# Designing a minibinder against a Kaiserbacteria repressor

Our target is a repressor from Candidatus Kaiserbacteria, possibly just one domain of it.

Target sequence: MKDTKKNRKWIKRRLYALHEQKYVSVHDENYSLSEIGQRLIEENKLWSLSIPKPEKWDGQWHVVVFDIPKQKAHVRISFVRMLQNLGFVYYQRSVWIHRHPCEDEVREIALFHDILPFVSFIKAVHVDGSHILRKHFEDS

Starting binder: MDDDEILPEFIENLSVRFTIPKGDSKDILKLFKITSENELKKLKKKYGDSEEYKKYKKLFDDFLEAVSKYLQ

Co-folded model of the target and the binder:
Amino acid sequence: MKDTKKNRKWIKRRLYALHEQKYVSVHDENYSLSEIGQRLIEENKLWSLSIPKPEKWDGQWHVVVFDIPKQKAHVRISFVRMLQNLGFVYYQRSVWIHRHPCEDEVREIALFHDILPFVSFIKAVHVDGSHILRKHFEDS
Amino acid sequence: MDDDEILPEFIENLSVRFTIPKGDSKDILKLFKITSENELKKLKKKYGDSEEYKKYKKLFDDFLEAVSKYLQ
């Protein structure tokens, strides 16, 4: 790195920013990973998940159904955004559909949000509107 | 300046001896990577692919490389 005085100041601000965001704890100039920092790392891993597209579709729709309690409403928003990031399609209230096997990915997301007991998985050989679903996954 | 290299002074600043178990060094590096990528996204929105953005990107890349070598 060039311009060592400017770079040193910038690096020090980066460390203070992590502490201000509570991602690290500082004690006697010692830095440690906080619980909030651990959650950021885990969350980042979940956003990087992807669902493998098999060479041949198995003919089954993978349906996720959930009934998340009111007191976990903020978790619901994050959970749905992560389903959208995986390519799930909205079917109806609290029912989301994917063309490809996705249970492991969804379970990991649900565990992170502490909502797994409120999430159910269904494999369906038919759903109403399947032609629209097929078109959606063909175009993506 | 005698010490144009940031490494000794950078190590001194980071040698706030992380009293973290050895496994946490890898997690701290991930934390720097995640937060740096987020900041670079904000800077790209603000400056586009300008020369100013490119300077910030190099600064972040050099920082992450130095931290990675230090934390191993």
């Amino acid at each position: 790195m060039k311009d060592t005085k400017k770079n040193r100041k910038w690096i020090k601000r980066r460390l203070y920013a992590l502490h201000e965001q509570k991602y690290v704890s500082v004690h006697d100039e010692n830095y440690s990973l906080s619980e909030i920092g651990q959650r950021l790392i885990e969350e980042n891993k979940l956003w990087s998940l992807s669902i493998p597209k098999p060479e041949k579709w198995d003919g089954q729709w993978h349906v996720v159904v959930f009934d998340i309690p009111k007191q976990k409403a903020h978790v619901r928003i994050s959970f749905v955004r992560m389903l959208q990031n995986l390519g799930f399609v909205y079917y109806q209230r609290s029912v989301w559909i994917h063309r490809h096997p996705c249970e492991d990915e969804v379970r990991e997301i649900a565990l992170f949000h502490d909502i797994l007991p409120f999430v159910s998985f269904i494999k369906a050989v038919h759903v109403d509107g399947s032609h629209i679903l097929r078109k959606h996954f063909e175009d993506s | 300046m005698d010490d144009d290299e940031i490494l000794p002074e950078f190590i001194e600043n980071l040698s706030v001896r992380f009293t973290i178990p050895k496994g946490d060094s890898k997690d701290i590096l991930k934390l720097f990577k995640i937060t740096s990528e987020n900041e670079l996204k904000k800077l790209k929105k603000k400056y586009g692919d300008s020369e100013e953005y490119k300077k910030y990107k190099k600064l972040f890349d050099d920082f992450l490389e130095a931290v990675s070598k230090y934390l191993q």

Every structure and outcome here comes from computation, not from experiment.

## Glutamate 5 to leucine, leucine 31 to proline, phenylalanine 32 to valine

The starting binder is our template. In its second helix, Leu31 nestles among target Leu18, Tyr23, Leu33, Gly37 and Ile41, and Phe32 meets target Leu15 and Leu18. Glu5 has no lasting contact.

What these replacements do, basically, is reduce predicted binding. No reliable pose emerges, perhaps because proline disrupts the helix.

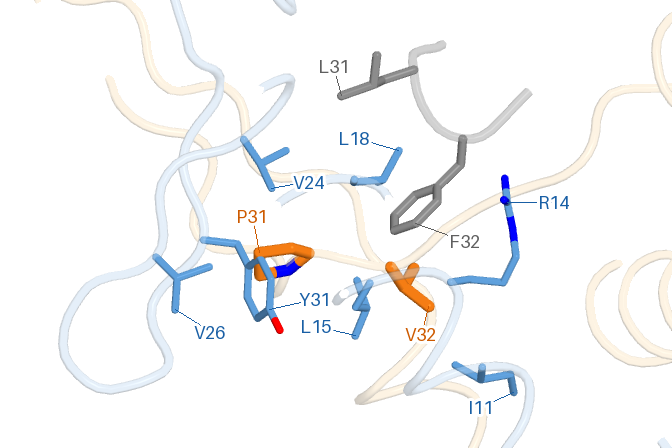
Leucine 31 to proline and phenylalanine 32 to valine, overlaid on the template's pose near target Leu15 and Leu18, with old side chains gray, new ones orange and target residues blue. Here and below, any dashes link polar atoms that lie close in one sampled model; the discussion ignores those that don't recur across predictions.

## Phenylalanine 10 to histidine, leucine 31 to isoleucine, aspartate 62 to glutamate

Besides changing Leu31, this design replaces Phe10, which rests on target Ile11, and Asp62, which grazes target Met1.

This set, applied to the template, yields a looser predicted binder, with an uncertain placement. Isoleucine branches nearer the backbone and may fit leucine's hollow poorly, though any of the three could be responsible.

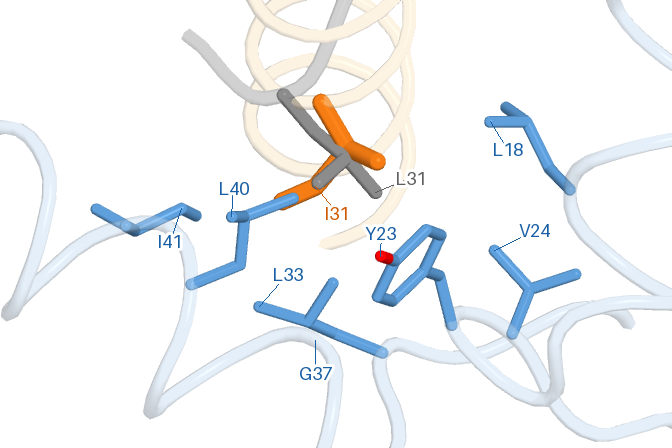
Leucine 31 to isoleucine, with target Leu18, Tyr23 and Ile41.

## Glutamate 9 to phenylalanine, leucine 14 to valine, isoleucine 34 to glutamate

The binder's Glu9 has no regular partner, Leu14 touches target Leu15, and Ile34 lies against target Leu40, Ile41 and Asn44.

Once these are in the sequence, expected affinity is lower and the pose is unresolved. Putting a charge against that largely oily patch is a plausible cost.

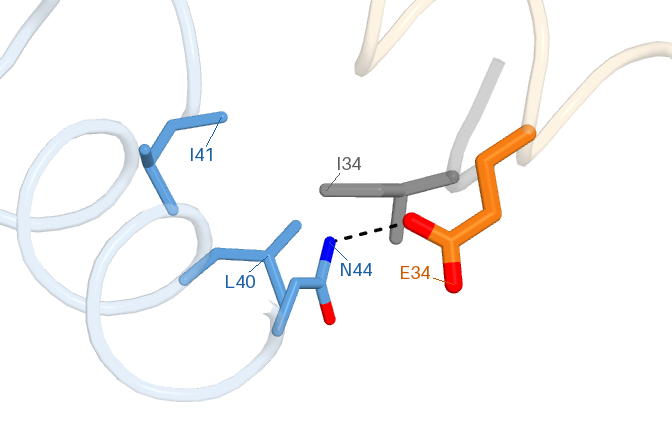
Isoleucine 34 to glutamate, with target Leu40, Ile41 and Asn44.

## Glutamate 9 to tyrosine, phenylalanine 32 to lysine, phenylalanine 63 to valine

Along with Glu9 and Phe32, we replace the third helix's Phe63, which covers target Trp10 and Ile11.

What this does is weaken predicted binding, leaving no trustworthy pose. Charged lysine probably suits the target's leucines badly, and valine offers less surface.

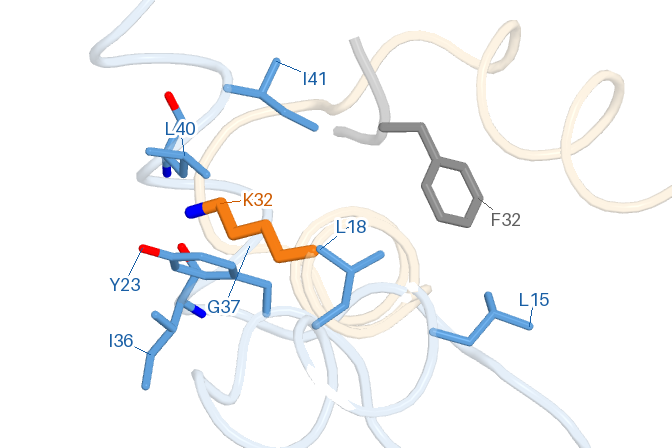
Phenylalanine 32 to lysine, overlaid on the template's pose near target Leu15 and Leu18.

## Isoleucine 34 to valine, threonine 35 to aspartate, phenylalanine 60 to isoleucine

Next to Ile34, the binder's Thr35 hydrogen-bonds to target Arg14 and touches target Leu18 and Tyr23. Its Phe60 leans on target Trp10.

The combination yields a looser binder in the model, with no settled position. Aspartate could pair with arginine, but lacks threonine's methyl for those nonpolar neighbours.

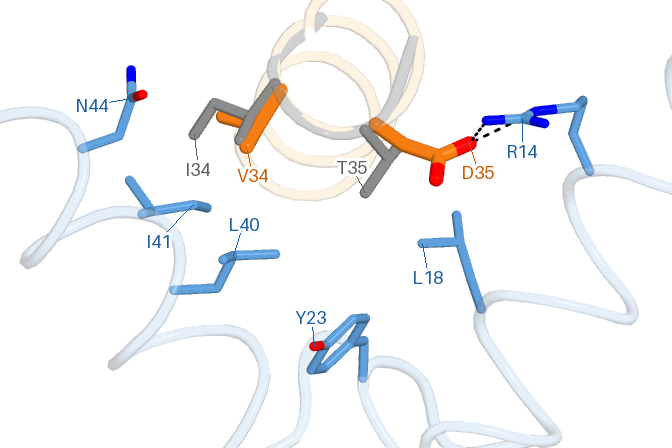
Threonine 35 to aspartate and isoleucine 34 to valine, with target Arg14, Leu18 and Ile41.

## Phenylalanine 10 to leucine, isoleucine 20 to valine, isoleucine 28 to valine

The binder's Phe10 contacts target Ile11, while Ile20 and Ile28 only brush target Tyr31 and Val24, respectively.

With these in place, predicted affinity is lower and docking is uncertain. Each side chain shrinks, possibly loosening the interface or the binder's own core.

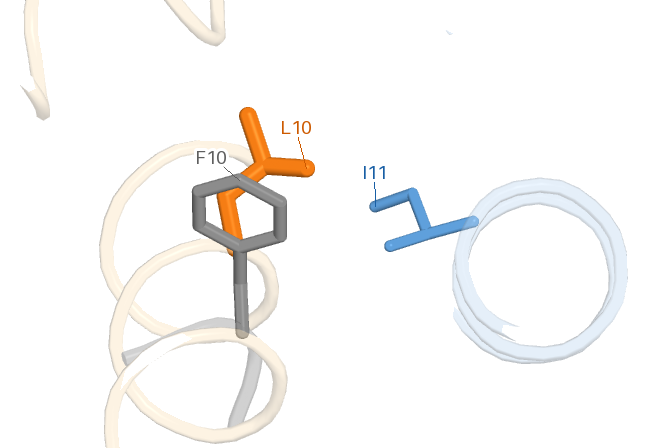
Phenylalanine 10 to leucine, with target Ile11.

## Glutamate 9 to isoleucine, threonine 19 to valine, leucine 31 to glutamine

In the binder, Glu9 is unengaged, the loop's Thr19 skims target Asn30 and Tyr31, and Leu31 fills its hollow.

What the trio does is reduce modelled binding, without a dependable pose. Burying glutamine's polar amide in that hollow is probably unfavorable.

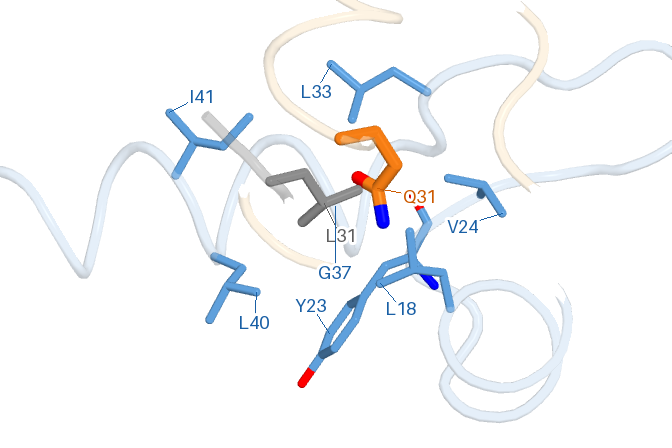
Leucine 31 to glutamine, overlaid on the template's pose near target Leu18, Tyr23 and Ile41.

## Aspartate 4 to valine, isoleucine 28 to histidine, leucine 59 to phenylalanine

The binder's Asp4 grazes target Met1, Ile28 brushes target Val24, and Leu59 sits against target Met1 and Trp10.

Applied together, these yield a looser predicted binder that cannot be placed reliably. The contacts don't explain why.

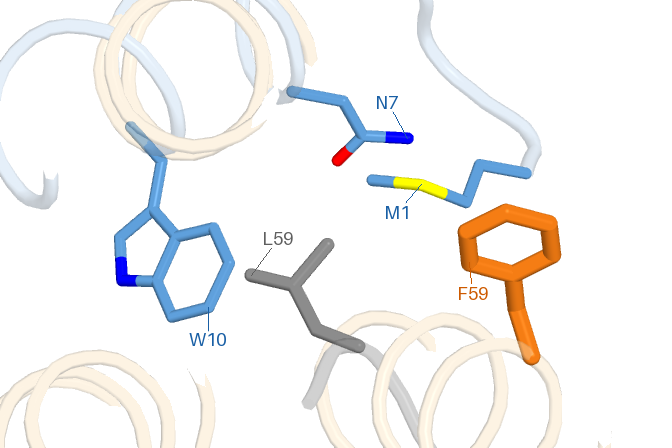
Leucine 59 to phenylalanine, overlaid on the template's pose near target Met1 and Trp10.

## Isoleucine 34 to methionine

Here only Ile34 changes, beside target Leu40, Ile41 and Asn44.

Once methionine is in, expected affinity is lower and the pose unclear. Methionine is hydrophobic too, so this patch seems to care about shape.

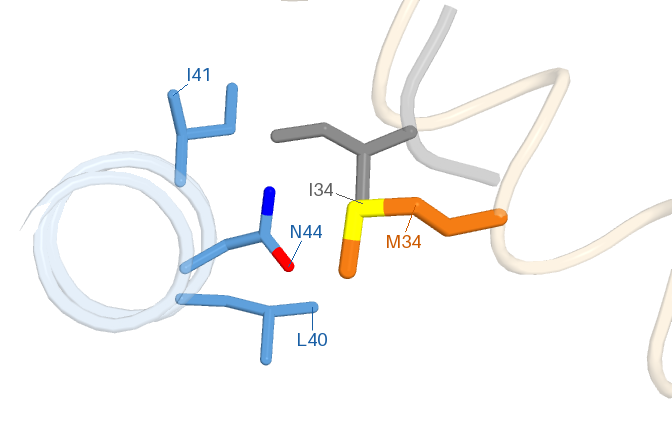
Isoleucine 34 to methionine, with target Leu40, Ile41 and Asn44.

## Phenylalanine 32 to tryptophan, isoleucine 34 to valine, phenylalanine 63 to asparagine

The binder's Phe32, Ile34 and Phe63 all meet hydrophobic surface, around target Leu15, Ile41 and Trp10, respectively.

What these changes do is lower predicted binding, and no convincing pose appears. Tryptophan may crowd its site, while small, polar asparagine may leave target Trp10 exposed.

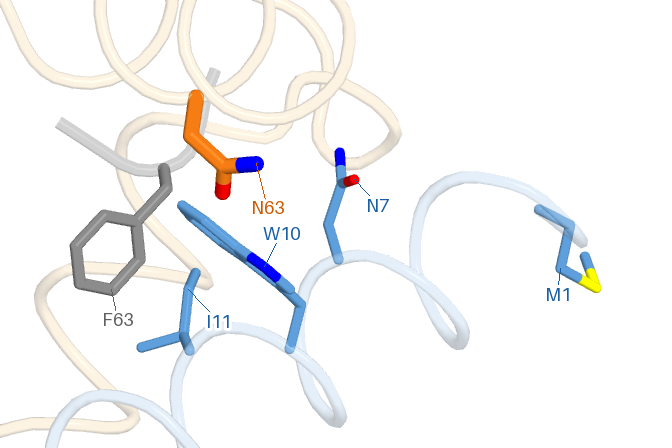
Phenylalanine 63 to asparagine, with target Trp10 and Ile11.

## Isoleucine 34 to aspartate

We return to Ile34 and its contact with target Leu40, Ile41 and Asn44.

Aspartate, applied to the template, yields a looser predicted binder with no assured placement. A short, charged side chain likely gives up hydrophobic contact and is costly to bury.

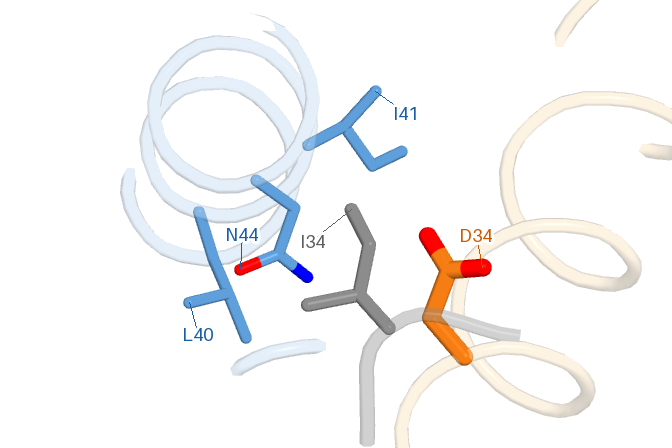
Isoleucine 34 to aspartate, with target Leu40, Ile41 and Asn44.

## Threonine 19 to glycine

The binder's Thr19 sits in the loop after the first helix, just skimming target Asn30 and Tyr31.

Once glycine is in the sequence, predicted affinity is higher, and this becomes the template. The contacts stay faint and don't explain the gain; perhaps glycine permits a more comfortable backbone turn.

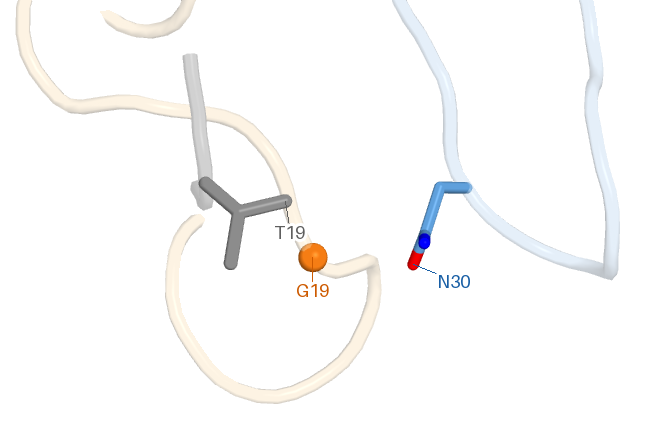
Threonine 19 to glycine near target Asn30, with the old binder overlaid on the new pose.

## Asparagine 13 to phenylalanine, proline 21 to leucine, tyrosine 56 to glutamate

The binder's Asn13 and Tyr56 have no lasting target partners, and Pro21 grazes target Tyr31.

What these replacements do, basically, is boost predicted binding, so all three enter the template. Phe13 reaches target Asp3, while Glu56 hydrogen-bonds to target Trp10 and forms a salt bridge with target Arg13. Leu21 meets target Asn30 and Ser32, and both it and Gly19 make backbone hydrogen bonds with target Tyr31.

Unlike proline, leucine has a backbone NH, which may help the loop pair with that strand. Still, we cannot divide the credit.

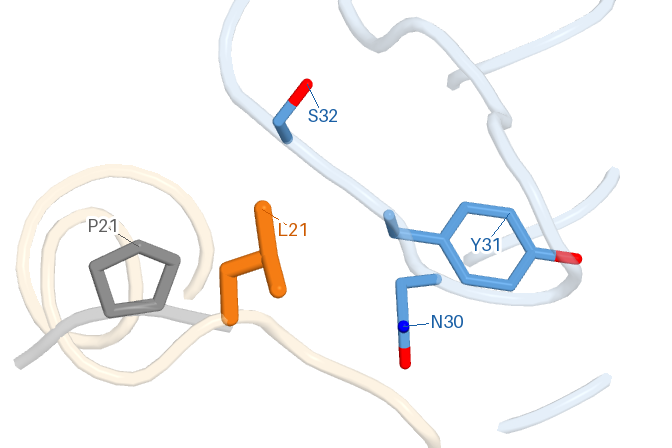
Proline 21 to leucine, with target Asn30, Tyr31 and Ser32.

## Phenylalanine 10 to leucine, isoleucine 20 to valine, leucine 43 to methionine

In this template, Ile20 rests on target Leu15, while Phe10 and Leu43 have no regular target contact.

This set yields a looser binder in the model. Val20 only brushes target Tyr31, Leu10 grazes target Ile11, and Met43 stays unengaged. The binder's Leu21 and Ile28 also lose target Ser32, suggesting that the shorter valine unsettles the loop.

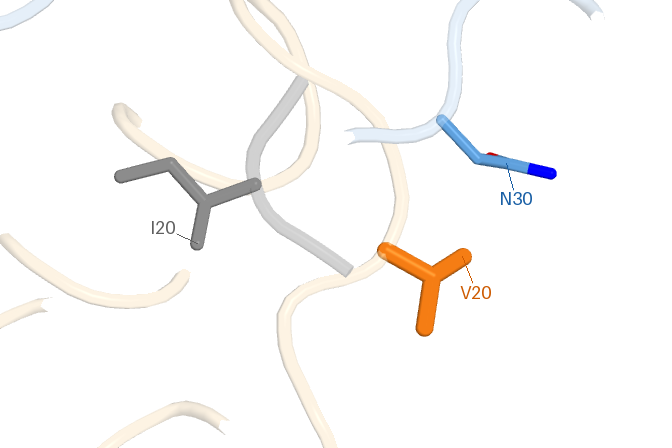
Isoleucine 20 to valine near target Asn30, with the old binder overlaid on the new pose.

## Glutamate 9 to alanine, phenylalanine 18 to leucine, serine 36 to alanine

The binder's Phe18 spans target Arg8, Ile11 and Leu15, and Ser36 touches target Trp10 and hydrogen-bonds to target Arg14. Glu9 remains free.

With these in the sequence, predicted affinity is far lower. The binder shifts, Leu18 moves to target Tyr31, and Ala9 skims target Asp3 and Arg8. Ala36, lacking a hydroxyl, loses its partners. Two anchors have probably gone together.

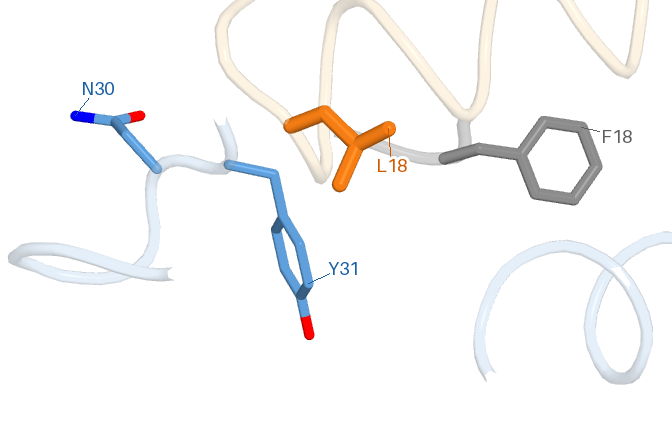
Phenylalanine 18 to leucine near target Asn30 and Tyr31, with the old binder overlaid on the new pose.

## Phenylalanine 18 to leucine

Now only Phe18 changes, where it covers target Arg8, Ile11 and Leu15.

What leucine does is reduce predicted binding. It finds no lasting contact, the pose shifts, and Gly19 loses its backbone bond to target Tyr31. The ring apparently holds this region in register. The previous design's steeper fall suggests that its alanines add a further cost.

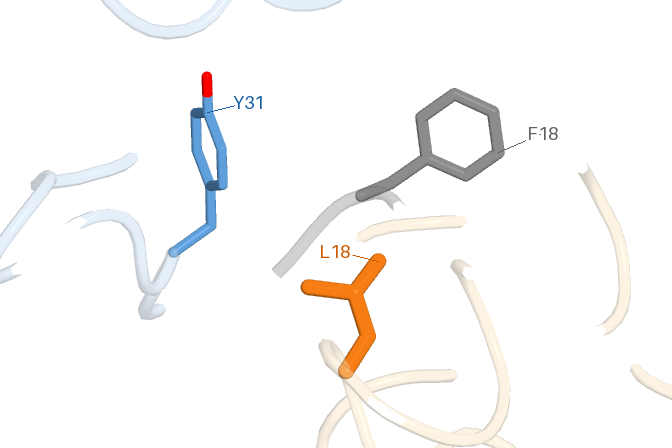
Phenylalanine 18 to leucine near target Tyr31, with the old binder overlaid on the new pose.

## Leucine 14 to alanine, phenylalanine 32 to isoleucine, leucine 59 to phenylalanine

The binder's Leu14 is now unengaged, Phe32 meets target Ile11, Arg14, Leu15 and Leu18, and Leu59 touches target Lys6 and Trp10.

These replacements, applied to the template, yield a tighter predicted binder, and we carry them forward. Ile32 contacts target Trp10, Arg14 and Leu15, Phe59 keeps leucine's partners, and Phe10 regains target Ile11. Ala14 stays clear of the target.

The hydrophobic face may simply fit better as a whole. Phe59 also appeared in a losing design, so we cannot credit it alone.

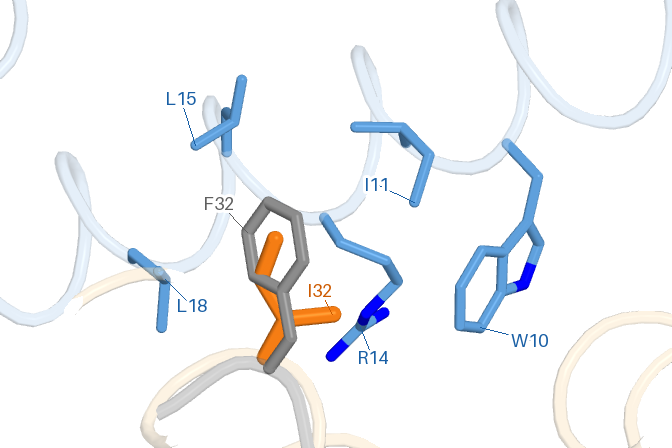
Phenylalanine 32 to isoleucine, with target Trp10, Arg14 and Leu15.

## Aspartate 27 to tryptophan, phenylalanine 60 to tyrosine, aspartate 62 to serine

The binder's Asp27 lies against target Leu33 and Ile41, Phe60 leans on target Trp10, and Asp62 grazes target Met1.

Once these are in, expected affinity is lower. Trp27 meets target Val24, Ser32 and Leu33, Tyr60 keeps target Trp10, and Ser62 loses contact. The binder shifts, drawing Phe18 off target Arg8 and Ile11, possibly to accommodate tryptophan's bulk.

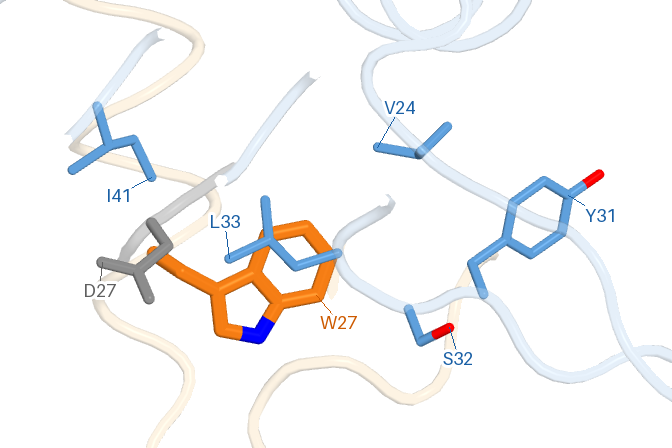
Aspartate 27 to tryptophan, with target Val24, Ser32 and Leu33.

## Glycine 19 to phenylalanine, isoleucine 20 to glutamate, glutamate 56 to tryptophan

The binder's Gly19 bonds to target Tyr31's backbone, Ile20 rests on target Leu15, and Glu56 hydrogen-bonds to target Trp10.

What this does is sharply reduce predicted binding, leaving no credible pose. Plausibly, phenylalanine strains the turn, glutamate puts charge against leucine, and tryptophan cannot accept the hydrogen bond.

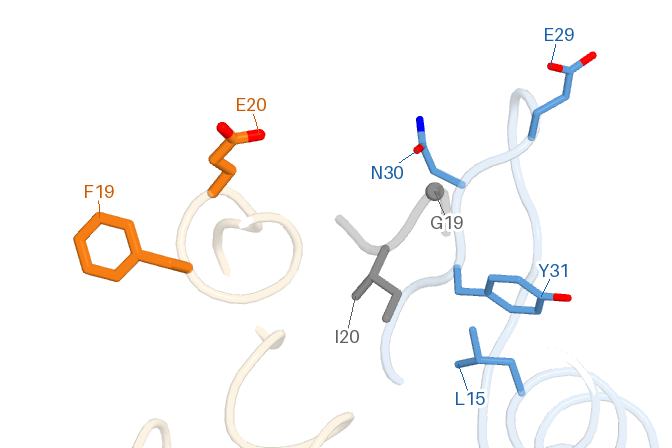
Glycine 19 to phenylalanine and isoleucine 20 to glutamate, overlaid on the template's pose near target Leu15 and Tyr31.

## What this target wants

The best design is the template carrying Phe13, Ala14, Gly19, Leu21, Ile32, Glu56 and Phe59. It is predicted to bind far better than the start, with a confidently modelled interface.

Final binder: MDDDEILPEFIEFASVRFGILKGDSKDILKLIKITSENELKKLKKKYGDSEEYKKEKKFFDDFLEAVSKYLQ

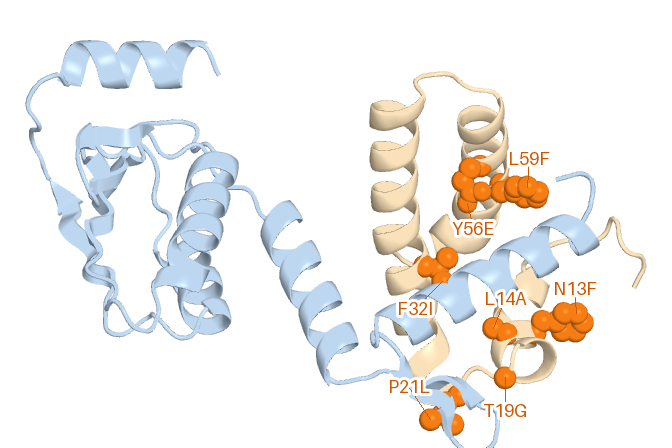
The final complex, target pale blue and binder pale orange, with side chains that differ from the start as orange spheres.

The predictions favor a well-fitted hydrophobic face. On the binder, that means Leu31 in the hollow by target Leu18 and Tyr23, Ile34 against target Leu40 and Ile41, and Phe18's ring across target Ile11 and Leu15. Ile32 and phenylalanines 59, 60 and 63 surround target Trp10.

They also favor a binder loop that pairs with target Tyr31's backbone, using Gly19 and Leu21 with hydrophobic Ile20 between them. Polar partners complete the interface: binder Ser36 for target Arg14, and binder Glu56 for target Trp10.

The clearest things to avoid, each tested alone, are leucine at binder position 18 and methionine or aspartate at 34. Proline or glutamine at 31, charge at 20 or 32, and bulk at 19 or 27 also look unfavorable, though we see them only in combinations.